# Reading a Predicted Interface: A Minibinder Against a DUF3168 Domain-Containing Protein

The target is a bacterial DUF3168 domain-containing protein, and the binder is a small helical protein, a minibinder.

Target sequence: MLTRQQHLDAFLALVKAANTGVPDDEVDVWDGEDLTLNPDAAFPHIAVSLDRISNGPPLEAGADTHEATYLYDVLVFTETDDFGDGQTRALTILDALEAHLTTSSIDGRRVRMVGDEELMAAHRGRYCYAQSYAVPALVSR

Starting binder sequence: MSEEKEELLERFKEVIEFLREQMDENPDDEEATIKLFFAMVAEAFQFRRMLRDDDDDDFALFFAALFAA

All structures here are computed models, and whether a change raises, lowers or preserves binding is likewise a computed judgment, not a measurement.

## I34→H, F37→Y and F45→H

Should I34→H, F37→Y and F45→H be adopted together in the starting design, which serves as the first current lead, the target is predicted to be held more weakly. All three positions lie on the binder's helix 2. In the lead, I34 packs against target F43 and R126, F37 sits among F43, A121, A122, H123, R126, Y127 and C128, and F45 fills a space lined by W30, S49, D73, L75 and M120. The replacements do find polar partners: H34 and Y37 hydrogen-bond to the target's backbone, and H45 to D73. Meanwhile the binder's R49 loses its salt bridge with D73 and its hydrogen bond to S49. A likely reason for the result is that polar groups suit these largely greasy surroundings poorly, though the three substitutions cannot be separated. The lead stays as it was.

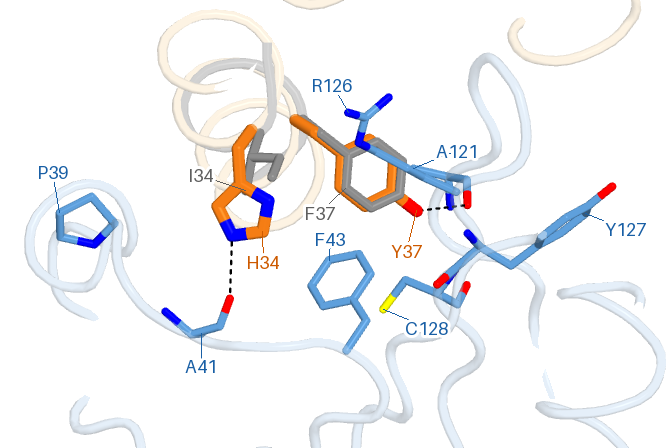
Close-up of I34→H and F37→Y near target residues P39, A41, F43, A121, R126, Y127 and C128, with the old side chains in gray, the new ones in orange and the target's residues in blue. Throughout, dashed lines are the polar contacts of just the one model drawn; the discussion ignores those that don't recur across predictions.

## V41→I and D53→Y

What V41→I and D53→Y do to binding, according to the model, is weaken it. V41, on helix 2, packs against target L35, F77 and C128. I41 keeps F77 and C128, gives up L35, and reaches M120 and A121 instead. Further along the same helix, D53 forms a salt bridge with the target's R52, whereas Y53 has no lasting contact with the target. The lost charge pairing is a plausible cause, since tyrosine carries no negative charge to offer R52. Still, the pair was tested together, so the isoleucine may share the blame. Neither substitution is carried forward.

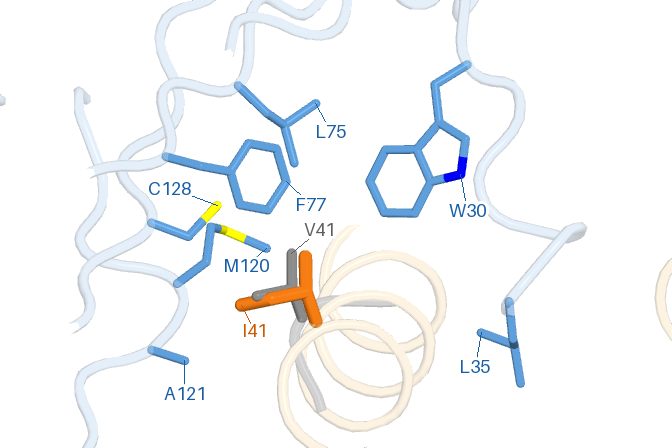
Close-up of V41→I near target residues W30, L35, L75, F77, M120, A121 and C128.

## I34→F, F45→K and D53→E

Per the model, binding after I34→F, F45→K and D53→E, relative to the current lead, moves downward. F34 remains in greasy company, packing on target A41, A42, F43 and R126. K45 exchanges most of the packing made by F45 for salt bridges with the target's D51 and D73, keeping only M120 as a packing partner. E53 retains the negative charge of D53 but loses its steady contact with target R52. Nearby, the binder's R49 no longer pairs with D73, although its bridge to D51 remains. One inference is that K45 competes with R49 for the same acidic residues, so that new charge pairs partly replace old ones. The current lead is unchanged.

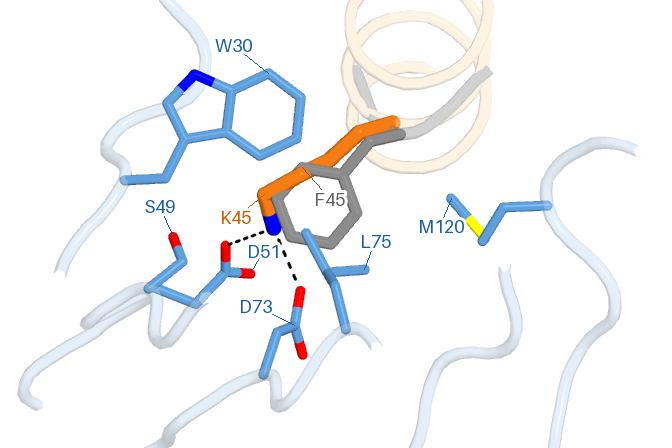
Close-up of F45→K near target residues W30, S49, D51, D73, L75 and M120.

## D24→T and M40→F

Introducing D24→T and M40→F into the binder is predicted to decrease its affinity for the target. D24, on helix 1, hydrogen-bonds to target H123 and forms a salt bridge with R124. T24 is left with only a faint touch on R124. On helix 2, M40 and F40 both pack on target A121, so that contact survives the exchange. The binder's R20 also loses its hydrogen bond to the backbone of A122. The missing negative charge opposite R124 probably matters, because threonine cannot form a salt bridge, but an effect from F40 is not excluded. Both positions revert to the lead's residues.

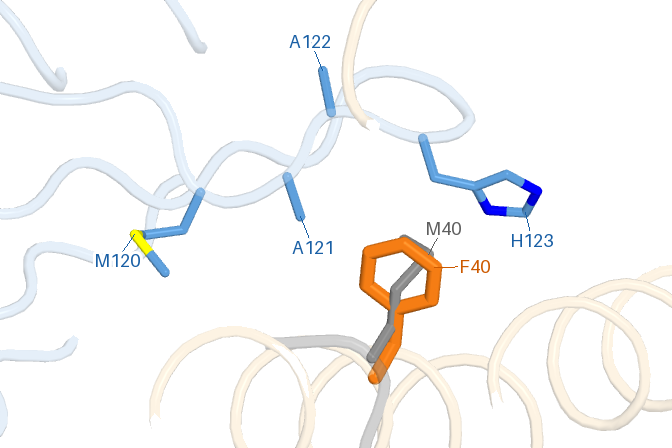
Close-up of M40→F near target residues M120, A121, A122 and H123.

## E30→A and R49→K

Of the two, the current lead and the E30→A, R49→K candidate, the predicted better binder of the target is neither: they come out about the same. E30, on helix 2, forms a salt bridge with target R126, which A30 hardly meets. R49 bridges both D51 and D73 and hydrogen-bonds to S49, while K49 keeps only its packing and salt bridge with D51. Elsewhere, the binder's T33 gains a hydrogen bond to R126, and F37 now packs on F77. These gains may offset the losses, and K49 at least preserves the positive charge that faces D51. With no predicted advantage, the candidate is set aside and the lead stands.

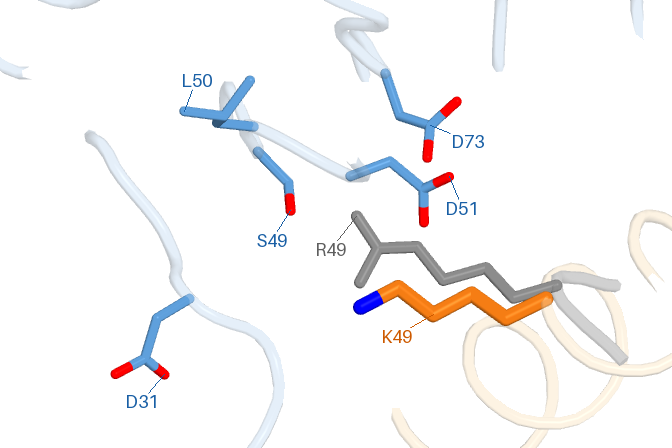
Close-up of R49→K near target residues D31, S49, L50, D51 and D73.

## F45→L and F67→I

F45→L and F67→I in the binder are expected to raise affinity for the target. L45, on helix 2, still packs on target D73, L75 and M120, letting go of W30 and S49. On helix 3, F67 packs on M120 and A121, while I67 makes only light contact with L119 and M120. Direct contact at both positions therefore shrinks, and the contacts do not plainly account for the gain. One possibility is that smaller greasy side chains fit this region with less crowding. The pair was tested together, so neither can be credited alone. Both substitutions are carried forward into a new current lead.

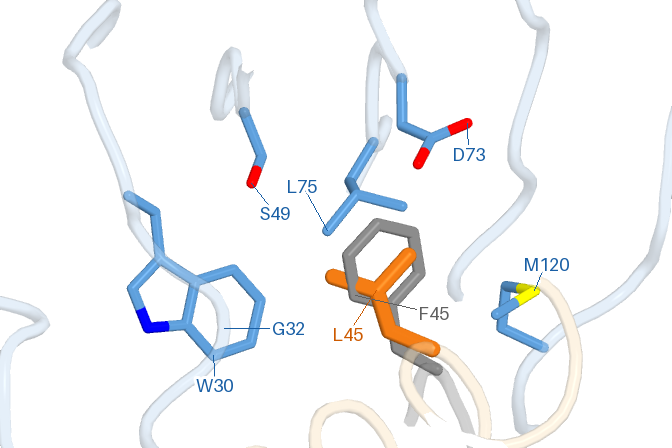
Close-up of F45→L near target residues W30, G32, S49, D73, L75 and M120.

## F38→V and R48→Y

Should F38→V and R48→Y be adopted, the target is predicted to be held far more weakly. In the lead, F38 packs on target L37, F43 and F77. R48, on the same helix, makes salt bridges with D73 and E118, hydrogen-bonds to S132 and to the backbone of D116, and packs on M120 and A130. For this candidate the model settles on no trustworthy placement, so the new side chains' contacts cannot be read. The loss of R48's positive charge beside two acidic residues is a reasonable suspect, as tyrosine cannot replace it. The lead, with F38 and R48, is retained.

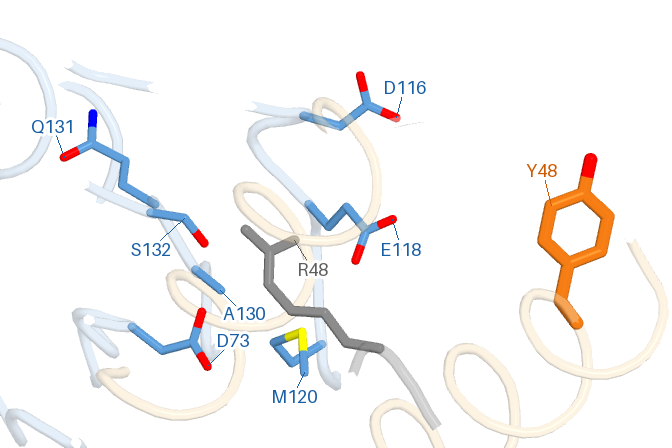
Close-up of R48→Y, with the variant laid onto the earlier design's pose, near target residues D73, D116, E118, M120, A130, Q131 and S132.

## I34→D and F37→L

What I34→D and F37→L do to binding is, by prediction, weaken it severely. In this lead, I34 packs on target R126, and F37 rests against F77, A121, A122, H123, R126, Y127 and C128. Again the modelled complex has no dependable arrangement, so there are no new contacts to compare. L37 would remain greasy but lack an aromatic ring, whereas D34 would place a charge where a greasy side chain had been. Either change could be costly, and the combination does not reveal which dominates. The lead keeps I34 and F37.

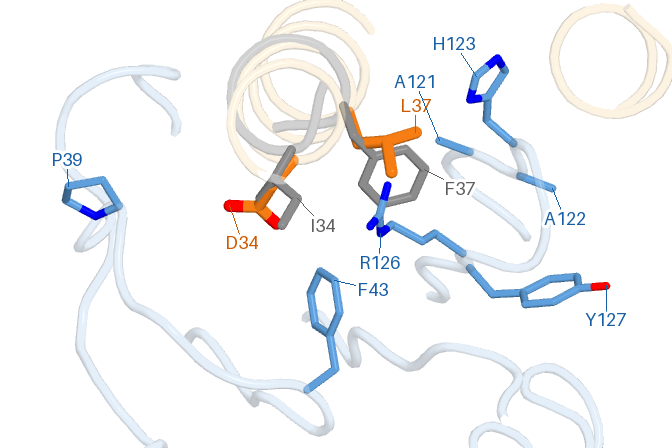
Close-up of I34→D and F37→L, with the variant laid onto the earlier design's pose, near target residues P39, F43, A121, A122, H123, R126 and Y127.

## F38→A and R48→F

Per the model, binding after F38→A and R48→F, relative to the current lead, moves sharply downward. A38 is much smaller than the phenylalanine that packs on target L37, F43 and F77. F48 gives up the charge with which R48 bridges D73 and E118, along with its hydrogen-bonding ability. The prediction offers no reliable pose, so what the new residues would touch is unknown. As with tyrosine at position 48, an aromatic ring cannot pair with the target's acids, which may explain much of the drop. The smaller side chain at position 38 could add to it. The lead is not altered.

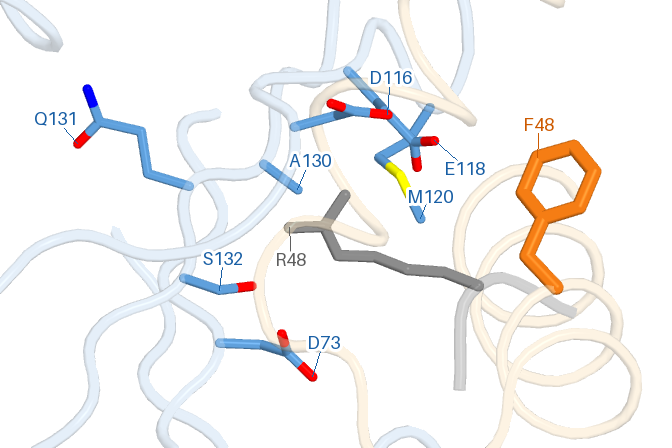
Close-up of R48→F, with the variant laid onto the earlier design's pose, near target residues D73, D116, E118, M120, A130, Q131 and S132.

## E30→L and F37→Y

Introducing E30→L and F37→Y into the binder is predicted to decrease its affinity for the target by a large margin. L30 has only marginal contact with target R126, the former salt-bridge partner of E30. Y37 keeps most of F37's packing, loses C128 as a packing partner, and gains hydrogen bonds to the backbone of A121 and C128. The binder's R49 also loses its hydrogen bond to the backbone of S49. The listed contacts look too similar to explain so large a fall. Placing a polar hydroxyl in a mostly greasy site may contribute, but L30 could be equally responsible. The lead remains in place.

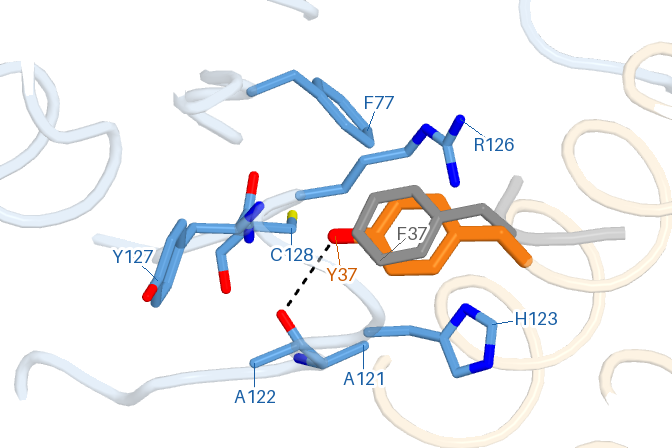
Close-up of F37→Y near target residues F77, A121, A122, H123, R126, Y127 and C128.

## L45→Q and D53→N

Of the two, the current lead and the L45→Q, D53→N candidate, the predicted better binder of the target is the current lead. Q45 packs on target W30 and M120 and hydrogen-bonds to D73, but it no longer packs on L75. N53 still reaches the target's R52, now through a hydrogen bond instead of a salt bridge. The binder's R49 also loses its bridge to D73. A polar side chain at position 45 and an uncharged one at position 53 both seem less suited to their neighbors, though their shares of the loss are unresolved. L45 and D53 stay in the lead.

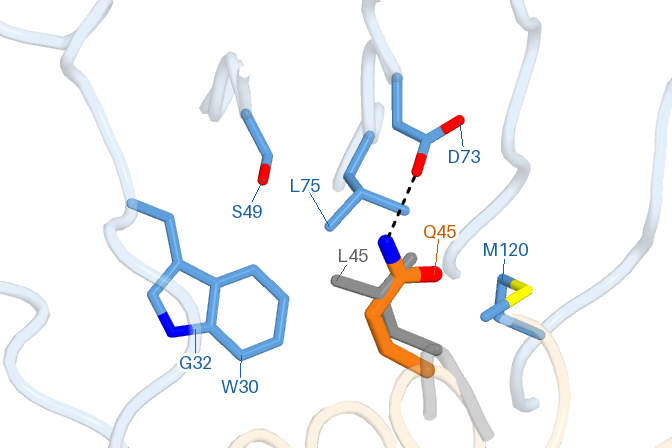
Close-up of L45→Q near target residues W30, G32, S49, D73, L75 and M120.

## F38→V and L66→I

F38→V and L66→I in the binder are expected to raise affinity for the target. V38 packs on target W30 and L37, where F38 had met L37, F43 and F77. On helix 3, position 66 has no steady contact with the target before or after. Other parts of helix 2 shift in useful ways: T33 gains a hydrogen bond to target R126, and F37 packs on F43 again. A smaller but still greasy side chain at position 38 may leave its neighbors more room, although L66→I could also contribute in ways the contacts do not show. Both substitutions enter the new current lead.

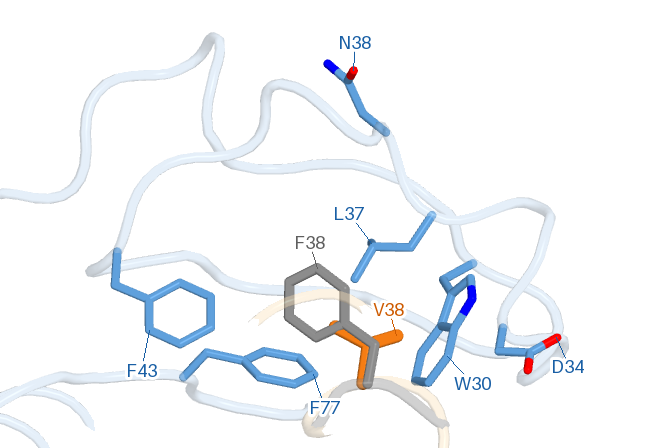
Close-up of F38→V near target residues W30, D34, L37, N38, F43 and F77.

## V41→Y and A42→Y

Should V41→Y and A42→Y be adopted, the target is predicted to be held far more weakly. In the lead, V41 packs on target W30, F77 and C128, and its neighbor A42 packs on W30. Both are small side chains on helix 2. The model reaches no convincing arrangement for the double tyrosine candidate, so its contacts are left unread. The probable difficulty is bulk: two large rings must fit where two small side chains had been. Which one does more harm is not resolved. The lead keeps V41 and A42.

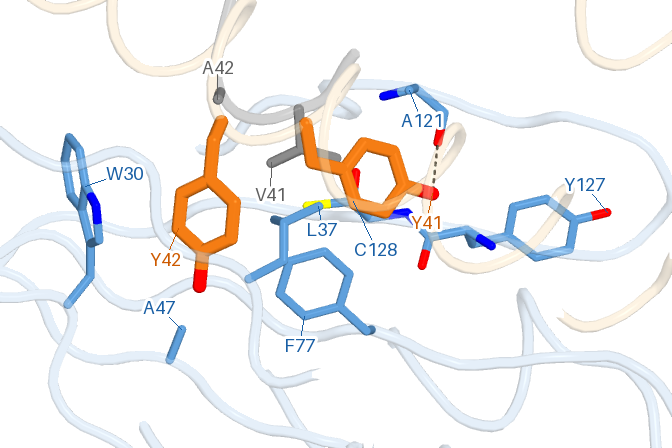
Close-up of V41→Y and A42→Y near target residues W30, L37, A47, F77, A121, Y127 and C128.

## R48→Y and R49→N

What R48→Y and R49→N do to binding is, in the model's judgment, weaken it severely. These adjacent arginines face an acidic part of the target. R48 bridges D73 and E118, and R49 bridges D51 and D73 while hydrogen-bonding to S49. Y48 and N49 are both uncharged, and no credible pose emerges for them. Removing two positive charges from beside three acidic residues is a likely reason for the fall, though the test does not divide it between the positions. Both arginines remain in the lead.

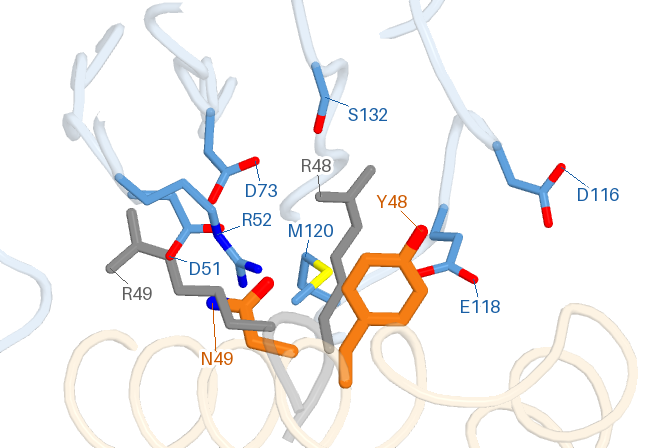
Close-up of R48→Y and R49→N, with the variant laid onto the earlier design's pose, near target residues D51, R52, D73, D116, E118, M120 and S132.

## R20→Q and F37→Q

Per the model, binding after R20→Q and F37→Q, relative to the current lead, moves sharply downward. R20, on helix 1, packs on target H123. F37 packs on F43, F77, A121, A122, H123, R126, Y127 and C128, making it one of the most embedded side chains in the interface. The candidate yields no pose worth interpreting. Glutamine is polar and lacks a ring, so it probably makes a poor substitute for F37, but a contribution from Q20 cannot be ruled out. Neither substitution is kept.

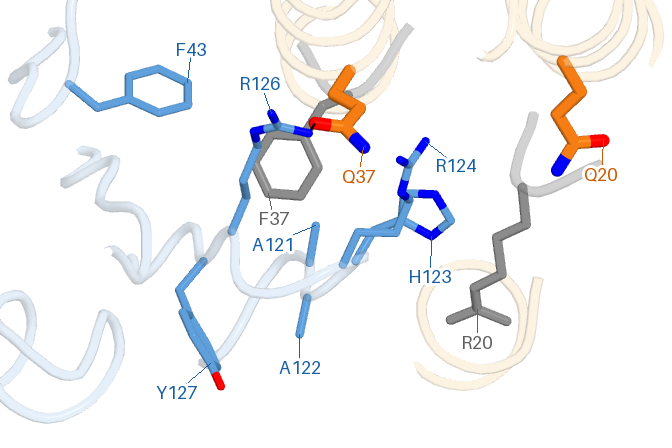
Close-up of R20→Q and F37→Q near target residues F43, A121, A122, H123, R124, R126 and Y127.

## R20→K, D57→E and A64→R

Introducing R20→K, D57→E and A64→R into the binder is predicted to increase its affinity for the target. K20 preserves both the positive charge of R20 and its packing on target H123. On helix 3, position 57 has no steady target contact with either residue. A64 likewise had none, but R64 forms salt bridges with the target's D116 and E118. That new charge pairing is the clearest candidate for the gain, although the three substitutions were not tested apart. All three are carried forward, giving a new current lead.

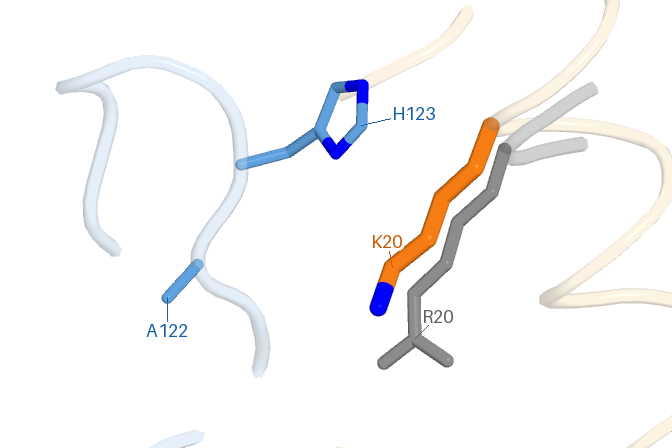
Close-up of R20→K near target residues A122 and H123.

## K35→Q, R48→F and F63→H

Of the two, the current lead and the K35→Q, R48→F, F63→H candidate, the predicted better binder of the target is the current lead. Q35 grazes target T36 much as K35 did. F48 packs on E118 and M120, but the salt bridges with D73 and E118 are gone, as are the hydrogen bonds to S132 and the backbone of D116. On helix 3, F63 packs on M120, while H63 has no steady contact. The loss of charge at position 48 is a likely contributor, with the lost packing at position 63 another. The lead is unchanged.

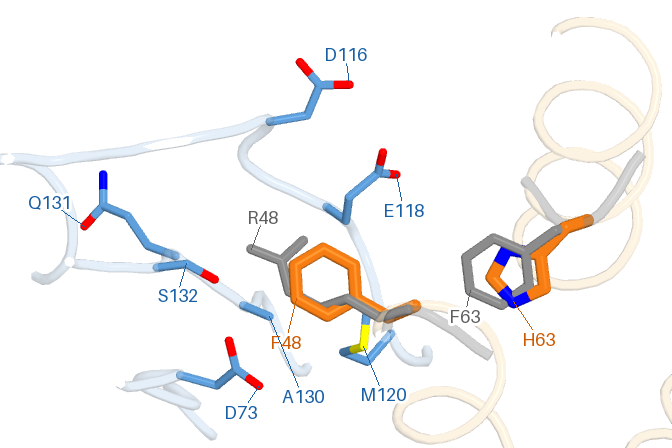
Close-up of R48→F and F63→H near target residues D73, D116, E118, M120, A130, Q131 and S132.

## The best design

The overall best is the lead formed with R20→K, D57→E and A64→R, which also carries F45→L, F67→I, F38→V and L66→I. It is predicted to bind far better than the starting design, and its modelled interface is confident.

Final binder sequence: MSEEKEELLERFKEVIEFLKEQMDENPDDEEATIKLFVAMVAEALQFRRMLRDDDDEDFALFFRAIIAA

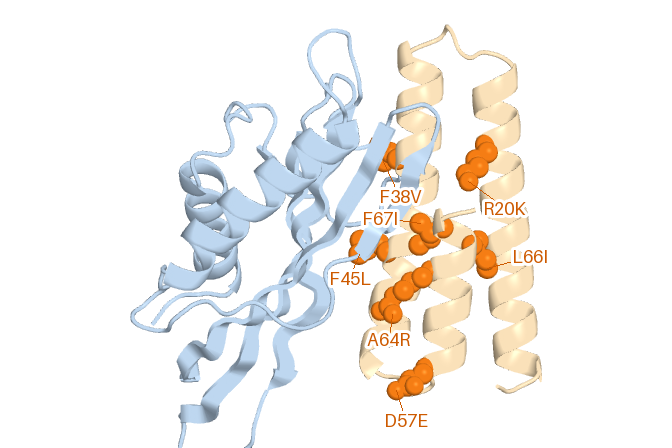
The whole final complex, with the target in pale blue, the binder in pale orange and the side chains that differ from the start shown as orange spheres.

## What this target wants from a binder

The predictions favor a binder whose helix 2 combines a greasy face with a positively charged one. At its center, F37 meets target F43, F77, A121 and their neighbors. Tyrosine, leucine and glutamine there all appear in weaker candidates, always with other changes, so phenylalanine is the safest choice. Position 45 favors a greasy residue: leucine appears in an improved design, while histidine, lysine and glutamine appear in weaker ones. Valine at position 38 also belongs to an improved design, and small residues at 41 and 42 look preferable to paired tyrosines.

The target's acidic residues D51, D73, D116 and E118 call for positive charge. R48 has the most consistent support, since every candidate replacing it with an aromatic residue is predicted to be worse. R49 fits the same pattern, although lysine there, paired with E30→A, is roughly neutral. R64 offers a promising further link from helix 3. Conversely, the target's R52 and R124 favor the negative charges of D53 and D24, with the caution that neither position was tested alone.

The predictions therefore advise against putting polar groups into the greasy center, removing the arginines that face the acids, or crowding small positions with large rings. They also warn against judging by contacts alone, because some improved designs touch the target less at the very positions that changed.